Mutations in a minibinder against a Hydrogenophaga single-stranded DNA-binding protein

The starting design is a 79-residue minibinder that lays its third strand along a strand of the target, a single-stranded DNA-binding protein from Hydrogenophaga sp., while its second helix rests on neighbouring hydrophobic side chains. All structures and binding effects are computed rather than measured, and may be mistaken.

Target: MNNVIVIQRHAHLAGAVKLEFVKGREGQLARAVLTAISNQYRGRGEEREERSIAIRWTLWGTQAEHAAEYLGKGSHVNLLGRVHNTQYQDSEGREVHGLEFTAEDIDYLDSKAKREARRARHSAHSAHNQARSKRQPAHA

Starting binder: DDDFSLDDVAERLREEFDNVEVTYDDGGDDPSLVIRLNDDDDDDDDDPDLMVRMRAPGEDEESMLNMARMLIEFFLRNR

Predicted structure:
């Protein structure tokens, strides 16, 4: 229903990429969440104001695994994705209206050396033999 | 109104929000509204920090306005 595309450019990650694996059709489906901050400046010179725009992006599958391996706090990226309006009841029965941003494309703007240094620090289980999960939403 | 146009939506959004550039593309297959939130008063290049593209087919005017308002307010007040 809502075909809304959002492009956030020149953003930096606010923290580490949070990677988890959830049940999918063929075992595991990678899901990652990251928060990207882009700065906006208004005015000129010494009176310039800085405003921050923070978007929490969800990533799926191979993209999620790659982001967790190569990105971290302060990583420089461009993001393109879709936004969906979400409505569901919270634990108090109130309707919650929110926006969910799902990334479809990420440009990694850091140098190759910087990305590989991050990968060396994330030397955990980086098996990305992720099944191609289609049409199956993660359980929440 | 009986019929809405993306020009009318863009005009209303421009009146409601400062520092928002709203344009529309109605020459292709899918008419769409483009909203840019950036700070580029004086640059040589287009470098939008945040851009939103909304497609119009199947949507009514009020739905587009409400979604656009939500997004713009979310981005301008996000701190």
């Amino acid at each position: 229903m809502n075909n809304v595309i959002v492009i956030q450019r020149h953003a930096h990650l606010a923290g580490a990429v949070k990677l988890e694996f959830v049940k999918g059709r063929e075992g595991q489906l990678a899901r990652a969440v990251l928060t990207a901050i882009s700065n906006q400046y208004r005015g000129r010179g010494e009176e310039r104001e800085e405003r921050s725009i923070a978007i929490r992006w969800t990533l799926w599958g191979t993209q999620a695994e790659h982001a967790a391996e190569y990105l971290g706090k302060g990583s420089h990226v461009n993001l393109l994705g879709r936004v969906h309006n979400t409505q569901y009841q919270d634990s108090e029965g109130r309707e919650v209206h929110g926006l969910e941003f799902t990334a479809e494309d990420i440009d990694y703007l850091d140098s190759k050396a910087k990305r590989e240094a991050r990968r060396a620090r994330h030397s955990a289980h980086s098996a990305h033999n992720q099944a191609r999960s289609k049409r199956q939403p993660a359980h929440a | 109104d009986d019929d809405f146009s993306l020009d009318d939506v863009a005009e209303r959004l421009r009146e409601e929000f400062d520092n928002v550039e709203v344009t529309y593309d109605d020459g292709g297959d899918d008419p769409s509204l483009v909203i840019r939130l950036n700070d580029d008063d004086d640059d040589d290049d287009d470098d939008p920090d945040l851009m939103v593209r909304m497609r119009a087919p199947g949507e009514d005017e009020e739905s587009m306005l409400n979604m656009a308002r939500m997004l713009i307010e979310f981005f301008l007040r996000n701190r």

Binder Asp49, Met51, Arg53 and Arg55 pair through their backbones with target Arg9, Ile7, Ile5 and Asn3, respectively. Each mutant is made from, and compared with, the baseline, meaning the best design so far.

1. Asn38Ala changes a loop residue that grazes target Gln40, and Phe75Leu a helix residue packed against target Ile55 and Phe101. Predicted binding is weaker. Ala38 has no stable contact and Leu75 only brushes target Ile53, suggesting that leucine cannot fill the ring's space.

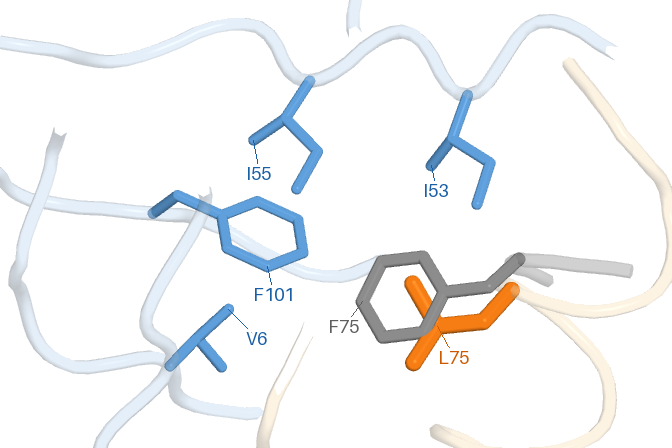
Phe75Leu near target Ile55 and Phe101, with the old side chain gray, the new one orange and target residues blue. Throughout, dashed lines are the polar contacts of just the one model drawn; the text follows the consensus of the predictions, so the two can differ.

2. Asn19His, Leu50Phe, Val52Leu and Arg53Ser are combined. Leu50 packs against target Gln8 and Ile53, Arg53 pairs with target Ile5, and the other two touch only lightly. The predicted effect is strongly negative. No reliable placement is found; larger side chains at 50 and 52 may crowd the paired strands.

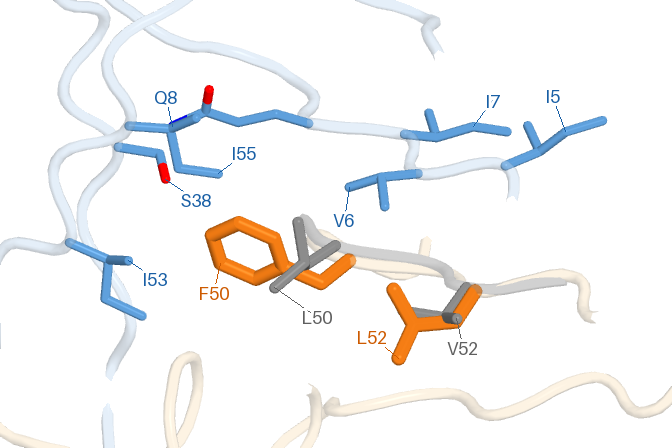
Leu50Phe and Val52Leu beside target Ile5 to Gln8 and Ile53.

3. Arg53Tyr alters the residue paired with target Ile5, and Leu71Phe the helix residue against target Val83. The mutant is predicted to diminish binding sharply. Its position on the target is uncertain, and either ring could be a poor fit.

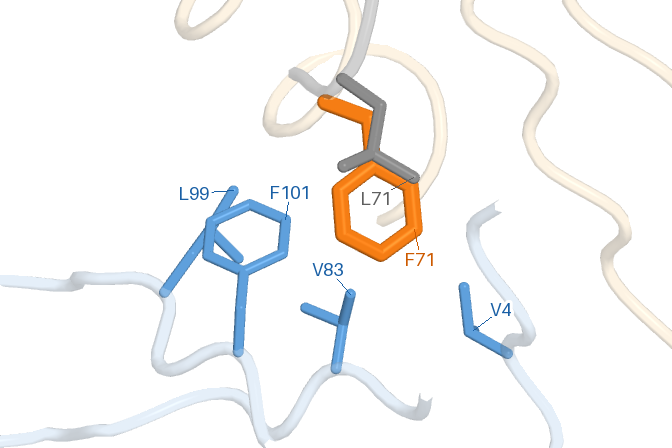
Leu71Phe near target Val4, Val83, Leu99 and Phe101.

4. Asp39Arg, Met54Leu, Arg55Ile and Leu71Thr replace residues contacting target Gln40, Val4, Asn3 and Val83, respectively. Predicted binding is much weaker. The complex cannot be modelled with confidence. Small, polar threonine may suit the hydrophobic patch poorly, though it is only one candidate cause.

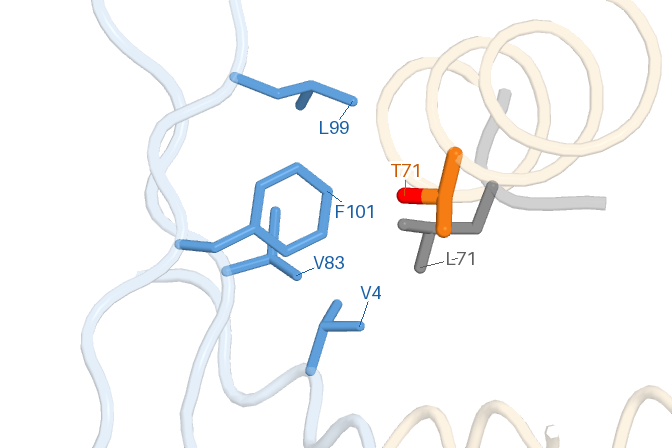
Leu71Thr near target Val4, Val83, Leu99 and Phe101.

5. Asp39Tyr changes the loop against target Gln40, and Leu50Gln the strand residue against target Gln8 and Ile53. The predicted effect is negative. Tyr39 makes no lasting contact, Gln50 hydrogen-bonds to target Ser38, and binder Phe75 leaves target Phe101. The polar bond probably does not repay the lost packing.

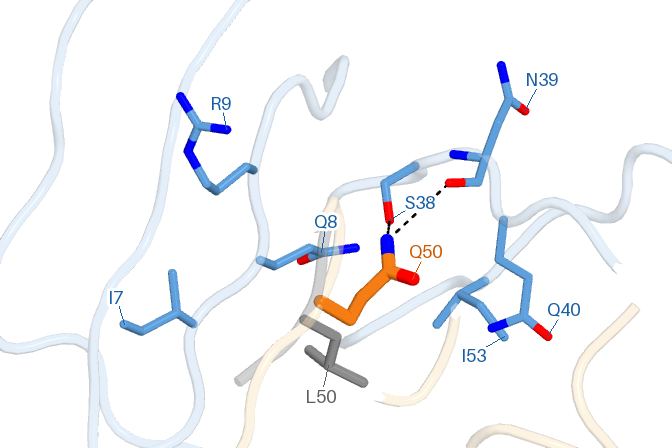
Leu50Gln among target Gln8, Ser38 and Ile53.

6. Asp42Pro replaces the salt-bridge partner of target Arg44, while Met51Lys changes a residue that pairs and packs with target Ile7. Together they are predicted to diminish binding. Lys51 keeps both interactions, but the salt bridge disappears. That loss may matter, as may placing a positive charge near target Arg9.

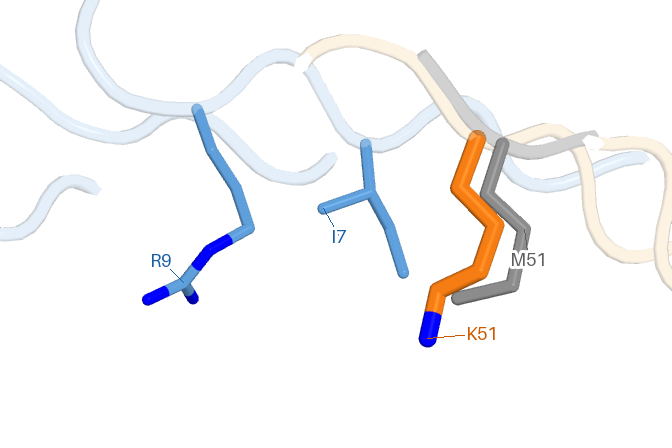
Met51Lys beside target Ile7 and Arg9.

7. Phe75Val alters the residue against target Ile55 and Phe101, and Asn78Arg one hydrogen-bonded to the backbone of target Ala54. Predicted binding is far weaker. No dependable binding mode emerges. Valine may leave a cavity, and arginine may be repelled by target Arg51.

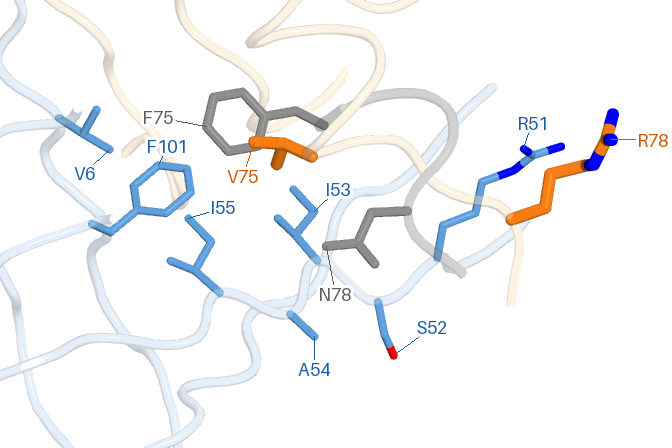
Phe75Val and Asn78Arg near target Arg51, Ala54, Ile55 and Phe101.

8. Leu37Trp changes a second-strand residue with a backbone hydrogen bond to target Gln40, and Asp45Pro a loop residue with no consistent contact. The pair is predicted to boost binding, and becomes the baseline. Trp37 only skims Gln40, Pro45 stays free, and binder Val52 now packs against target Val6. The contacts do not readily explain the gain, though proline may stiffen the loop. Binder Asp42 loses its salt bridge, which thus seems dispensable.

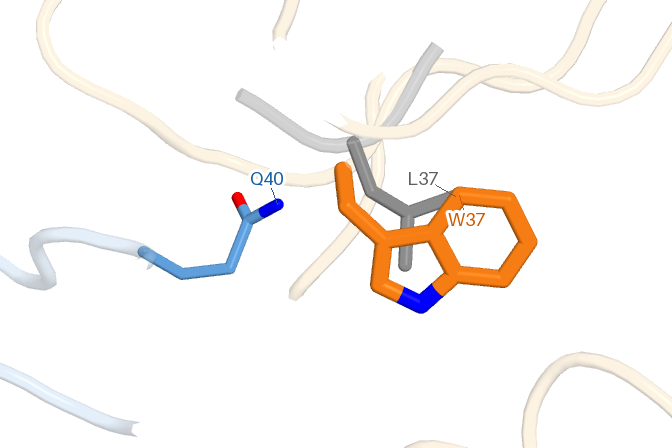
Leu37Trp beside target Gln40.

9. Asp47Lys, Met54Ala, Arg55Lys and Glu59Gly come next. In this baseline Asp47 forms a salt bridge with target Arg9, Met54 packs against target Val4, and Arg55 and Glu59 hydrogen-bond to target Asn3. The predicted effect is negative. Lys47 still touches Arg9 but cannot form the bridge, Ala54 hardly reaches Val4, Lys55 keeps only the backbone pairing, and Gly59 loses contact. Thinner contact at both ends of the strand is a plausible cause.

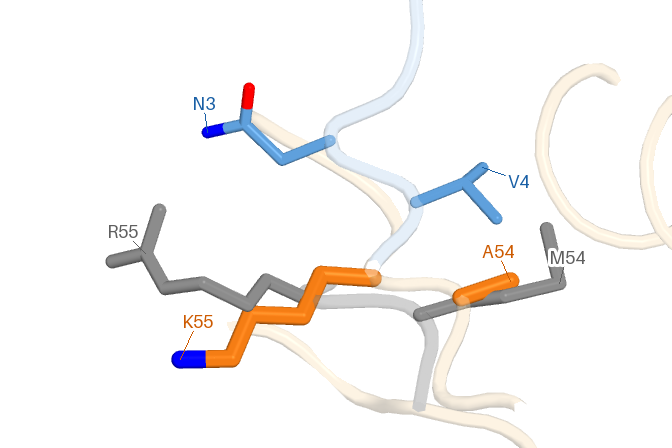
Arg55Lys and Met54Ala beside target Asn3 and Val4.

10. Asp47Leu replaces the acid bridged to target Arg9, and Pro48Gln a neighbour that grazes it. Predicted binding is much weaker. Leu47 has no settled contact, Gln48 makes only glancing ones, and distant interactions with target Leu99 and Ala54 vanish. Losing both the charge and proline's rigidity may shift the whole binder.

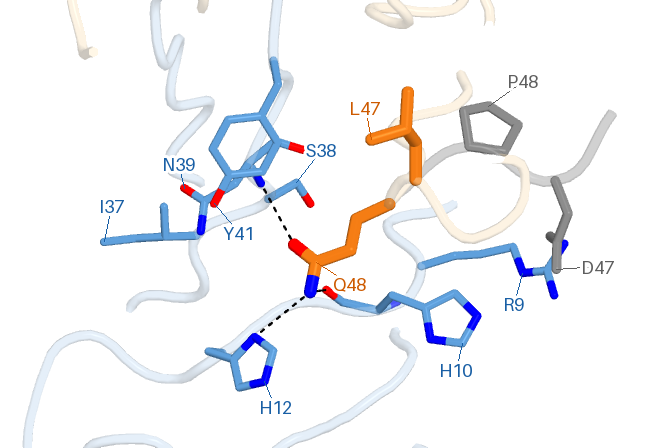
Pro48Gln and Asp47Leu near target Arg9, His10 and Asn39, with the old binder laid onto the new pose.

11. Asp49Arg changes the residue paired with target Arg9, and Glu59Pro the one hydrogen-bonded to target Asn3. Predicted binding is essentially unchanged, and the baseline stands. Arg49 keeps the pairing and packs against target His10, while binder Asp40 gains hydrogen bonds to target Tyr41 and Gly43. Pro59 loses contact, so either that bond matters little or the gains offset it.

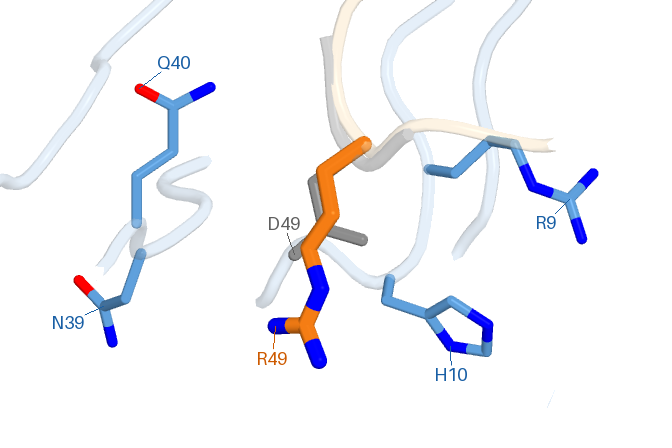
Asp49Arg beside target Arg9 and His10.

12. Leu50Gln, at the contact with target Ile53, is now combined with Glu59Arg, at the contact with target Asn3. The predicted effect is strongly negative. The binder has no trustworthy placement. Both mutants carrying Gln50 lose ground, consistent with a need for hydrophobic packing there, although neither isolates it.

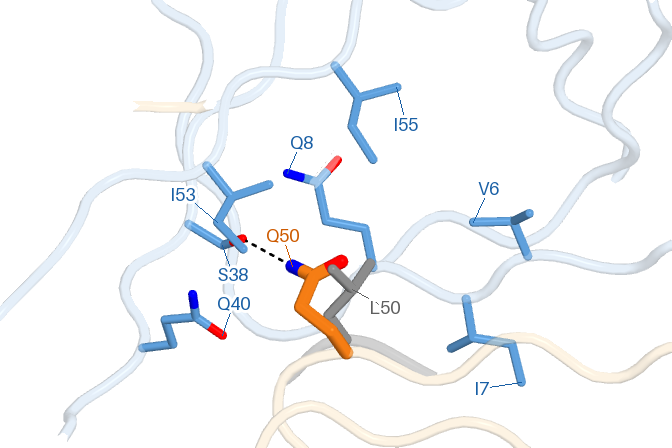
Leu50Gln near target Val6, Gln8, Ile53 and Ile55.

13. Asn38Asp, Met70Arg, Phe74Gln and Asn78Gln are made together. Asn38 skims target Gln40 and Tyr41, Met70 packs against target Asn85 and Leu99, Phe74 against target Leu99 and Phe101, and Asn78 bonds to target Ala54. The set is predicted to diminish binding. Most contacts survive, and Arg70 hydrogen-bonds to Asn85. Gln74 reaches the same partners as the ring, but an amide probably complements them less well.

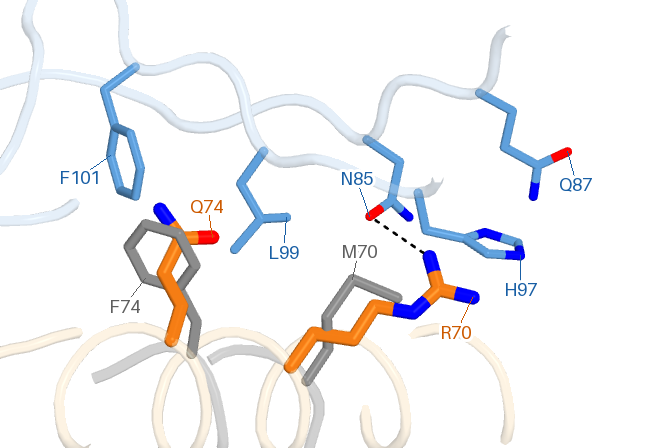
Met70Arg and Phe74Gln near target Asn85, Leu99 and Phe101.

14. Leu50Ala shortens the residue against target Ile53, and Met67Val changes a helix residue lightly touching target Val4 and Asn85. Predicted binding is far weaker. The docking becomes uncertain, perhaps because alanine leaves a gap where leucine packed.

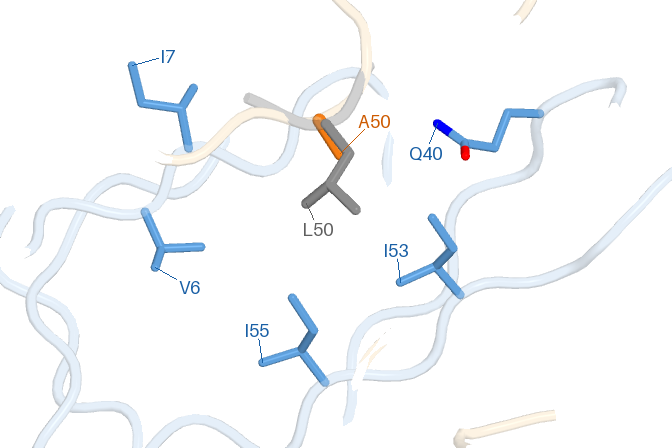
Leu50Ala near target Val6, Ile53 and Ile55.

15. Phe74Ala removes the ring against target Leu99 and Phe101, and Asn78Asp alters the residue bonded to target Ala54. The predicted effect is negative. Ala74 only brushes Leu99 and Asp78 disengages. New polar contacts from binder Asp39, Asp40 and Asp41 apparently cannot compensate.

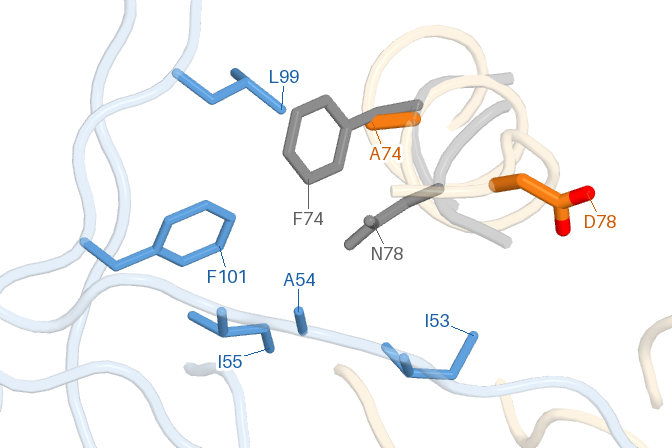
Asn78Asp and Phe74Ala near target Ala54, Leu99 and Phe101.

16. Asp49Ala, Met51Glu and Arg55Pro change residues paired with target Arg9, Ile7 and Asn3, while Met70Gln changes one against target Asn85 and Leu99. Predicted binding is stronger, making this the baseline. Ala49 keeps its pairing and adds a backbone bond to target Ser38. Glu51 retains Ile7 and forms a salt bridge with Arg9, Pro55 packs against Asn3 without pairing, and Gln70 hydrogen-bonds to Asn85. Binder Trp37 also settles against target Gln40 and Ile53. Charge complementarity at 51 would fit the earlier lysine result, but no single mutation can be credited.

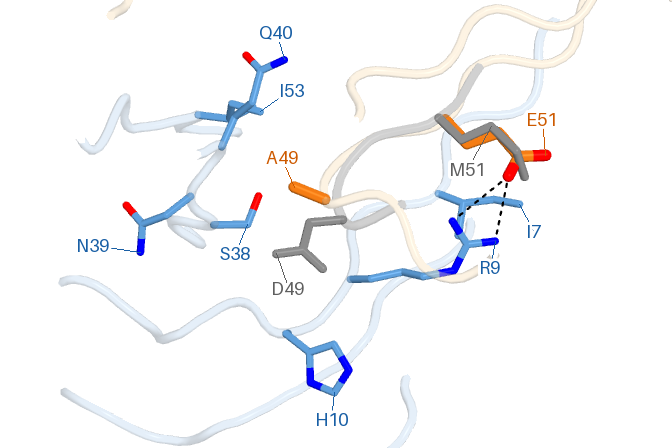
Asp49Ala and Met51Glu near target Ile7, Arg9 and Ser38.

17. Asn19Gln alters a loop residue grazing target Gln40 and Arg42, and Asn78Ser one that has no persistent contact in this baseline. The predicted effect is neutral, so neither is kept. Gln19 makes a backbone bond to Gln40 and Ser78 bonds to the backbone of target Ala54. Such peripheral hydrogen bonds may offer little over bonds to water.

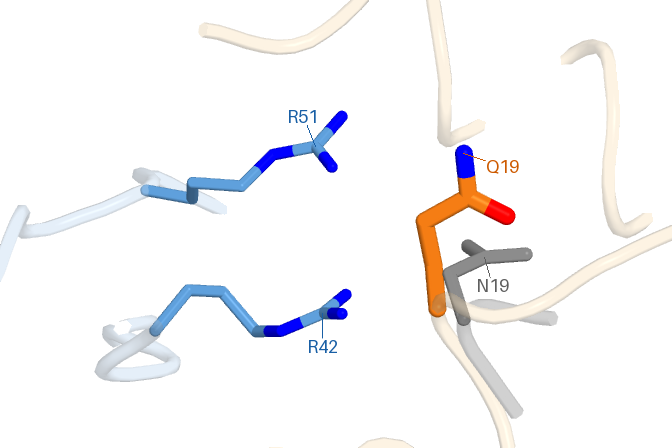
Asn19Gln near target Arg42 and Arg51.

18. Arg53Gln changes the residue paired with target Ile5, and Met54Ile the one against target Val4. The mutant is predicted to boost binding and is carried forward. Both contacts persist, binder Pro55 now reaches Val4, and binder Met67 and Leu71 pack against target Met1. Beta-branched isoleucine may steady the strand, and removing a positive charge may suit this arginine-rich target.

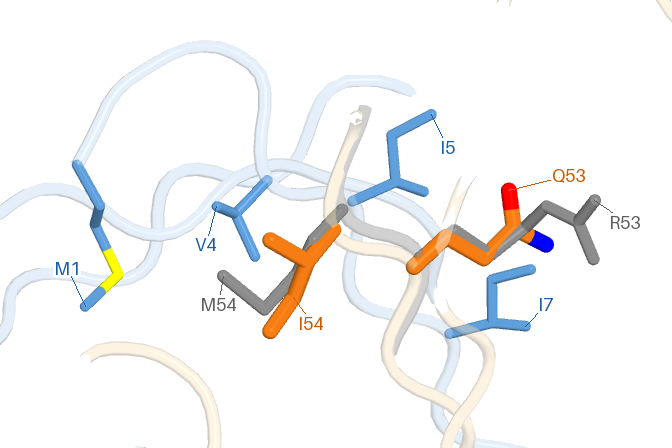
Arg53Gln and Met54Ile near target Met1, Val4, Ile5 and Ile7.

Mutant 18 is the best design overall, with a confidently modelled interface and much stronger predicted binding than the start. It carries Leu37Trp, Asp45Pro, Asp49Ala, Met51Glu, Arg53Gln, Met54Ile, Arg55Pro and Met70Gln.

Final binder: DDDFSLDDVAERLREEFDNVEVTYDDGGDDPSLVIRWNDDDDDDPDDPALEVQIPAPGEDEESMLNMARQLIEFFLRNR

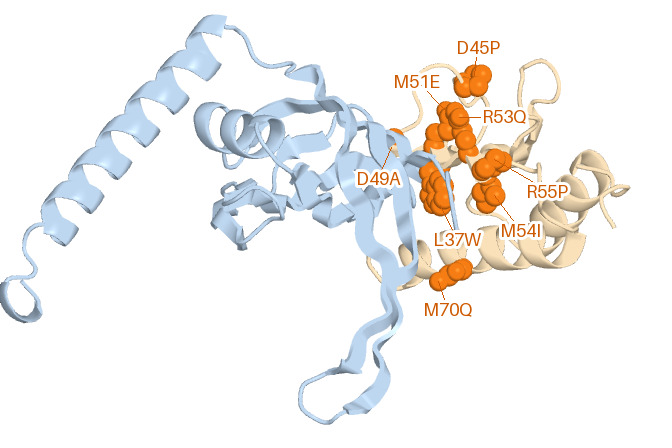
The final complex, with the target pale blue, the binder pale orange and side chains that differ from the start as orange spheres.

The predictions favor a binder that pairs its backbone at 49, 51 and 53 with target Arg9, Ile7 and Ile5, and covers the adjoining hydrophobic surface. That coverage comes from leucine at 50 against target Ile53, isoleucine at 54 against target Val4, leucine at 71 against target Val83, and phenylalanines at 74 and 75 against target Leu99, Ile55 and Phe101. Around this core they favor an acid at 51 for target Arg9, glutamine at 70 for target Asn85, tryptophan at 37 against target Gln40 and Ile53, and a neutral residue at 53, with proline accommodated at 55. They disfavor smaller or polar replacements for Leu50, Leu71 and the phenylalanines, aromatic rings at 50 or 71, lysine at 51, and loss of Asp47 or Pro48. Because every mutant combines mutations, each of these preferences is an inference.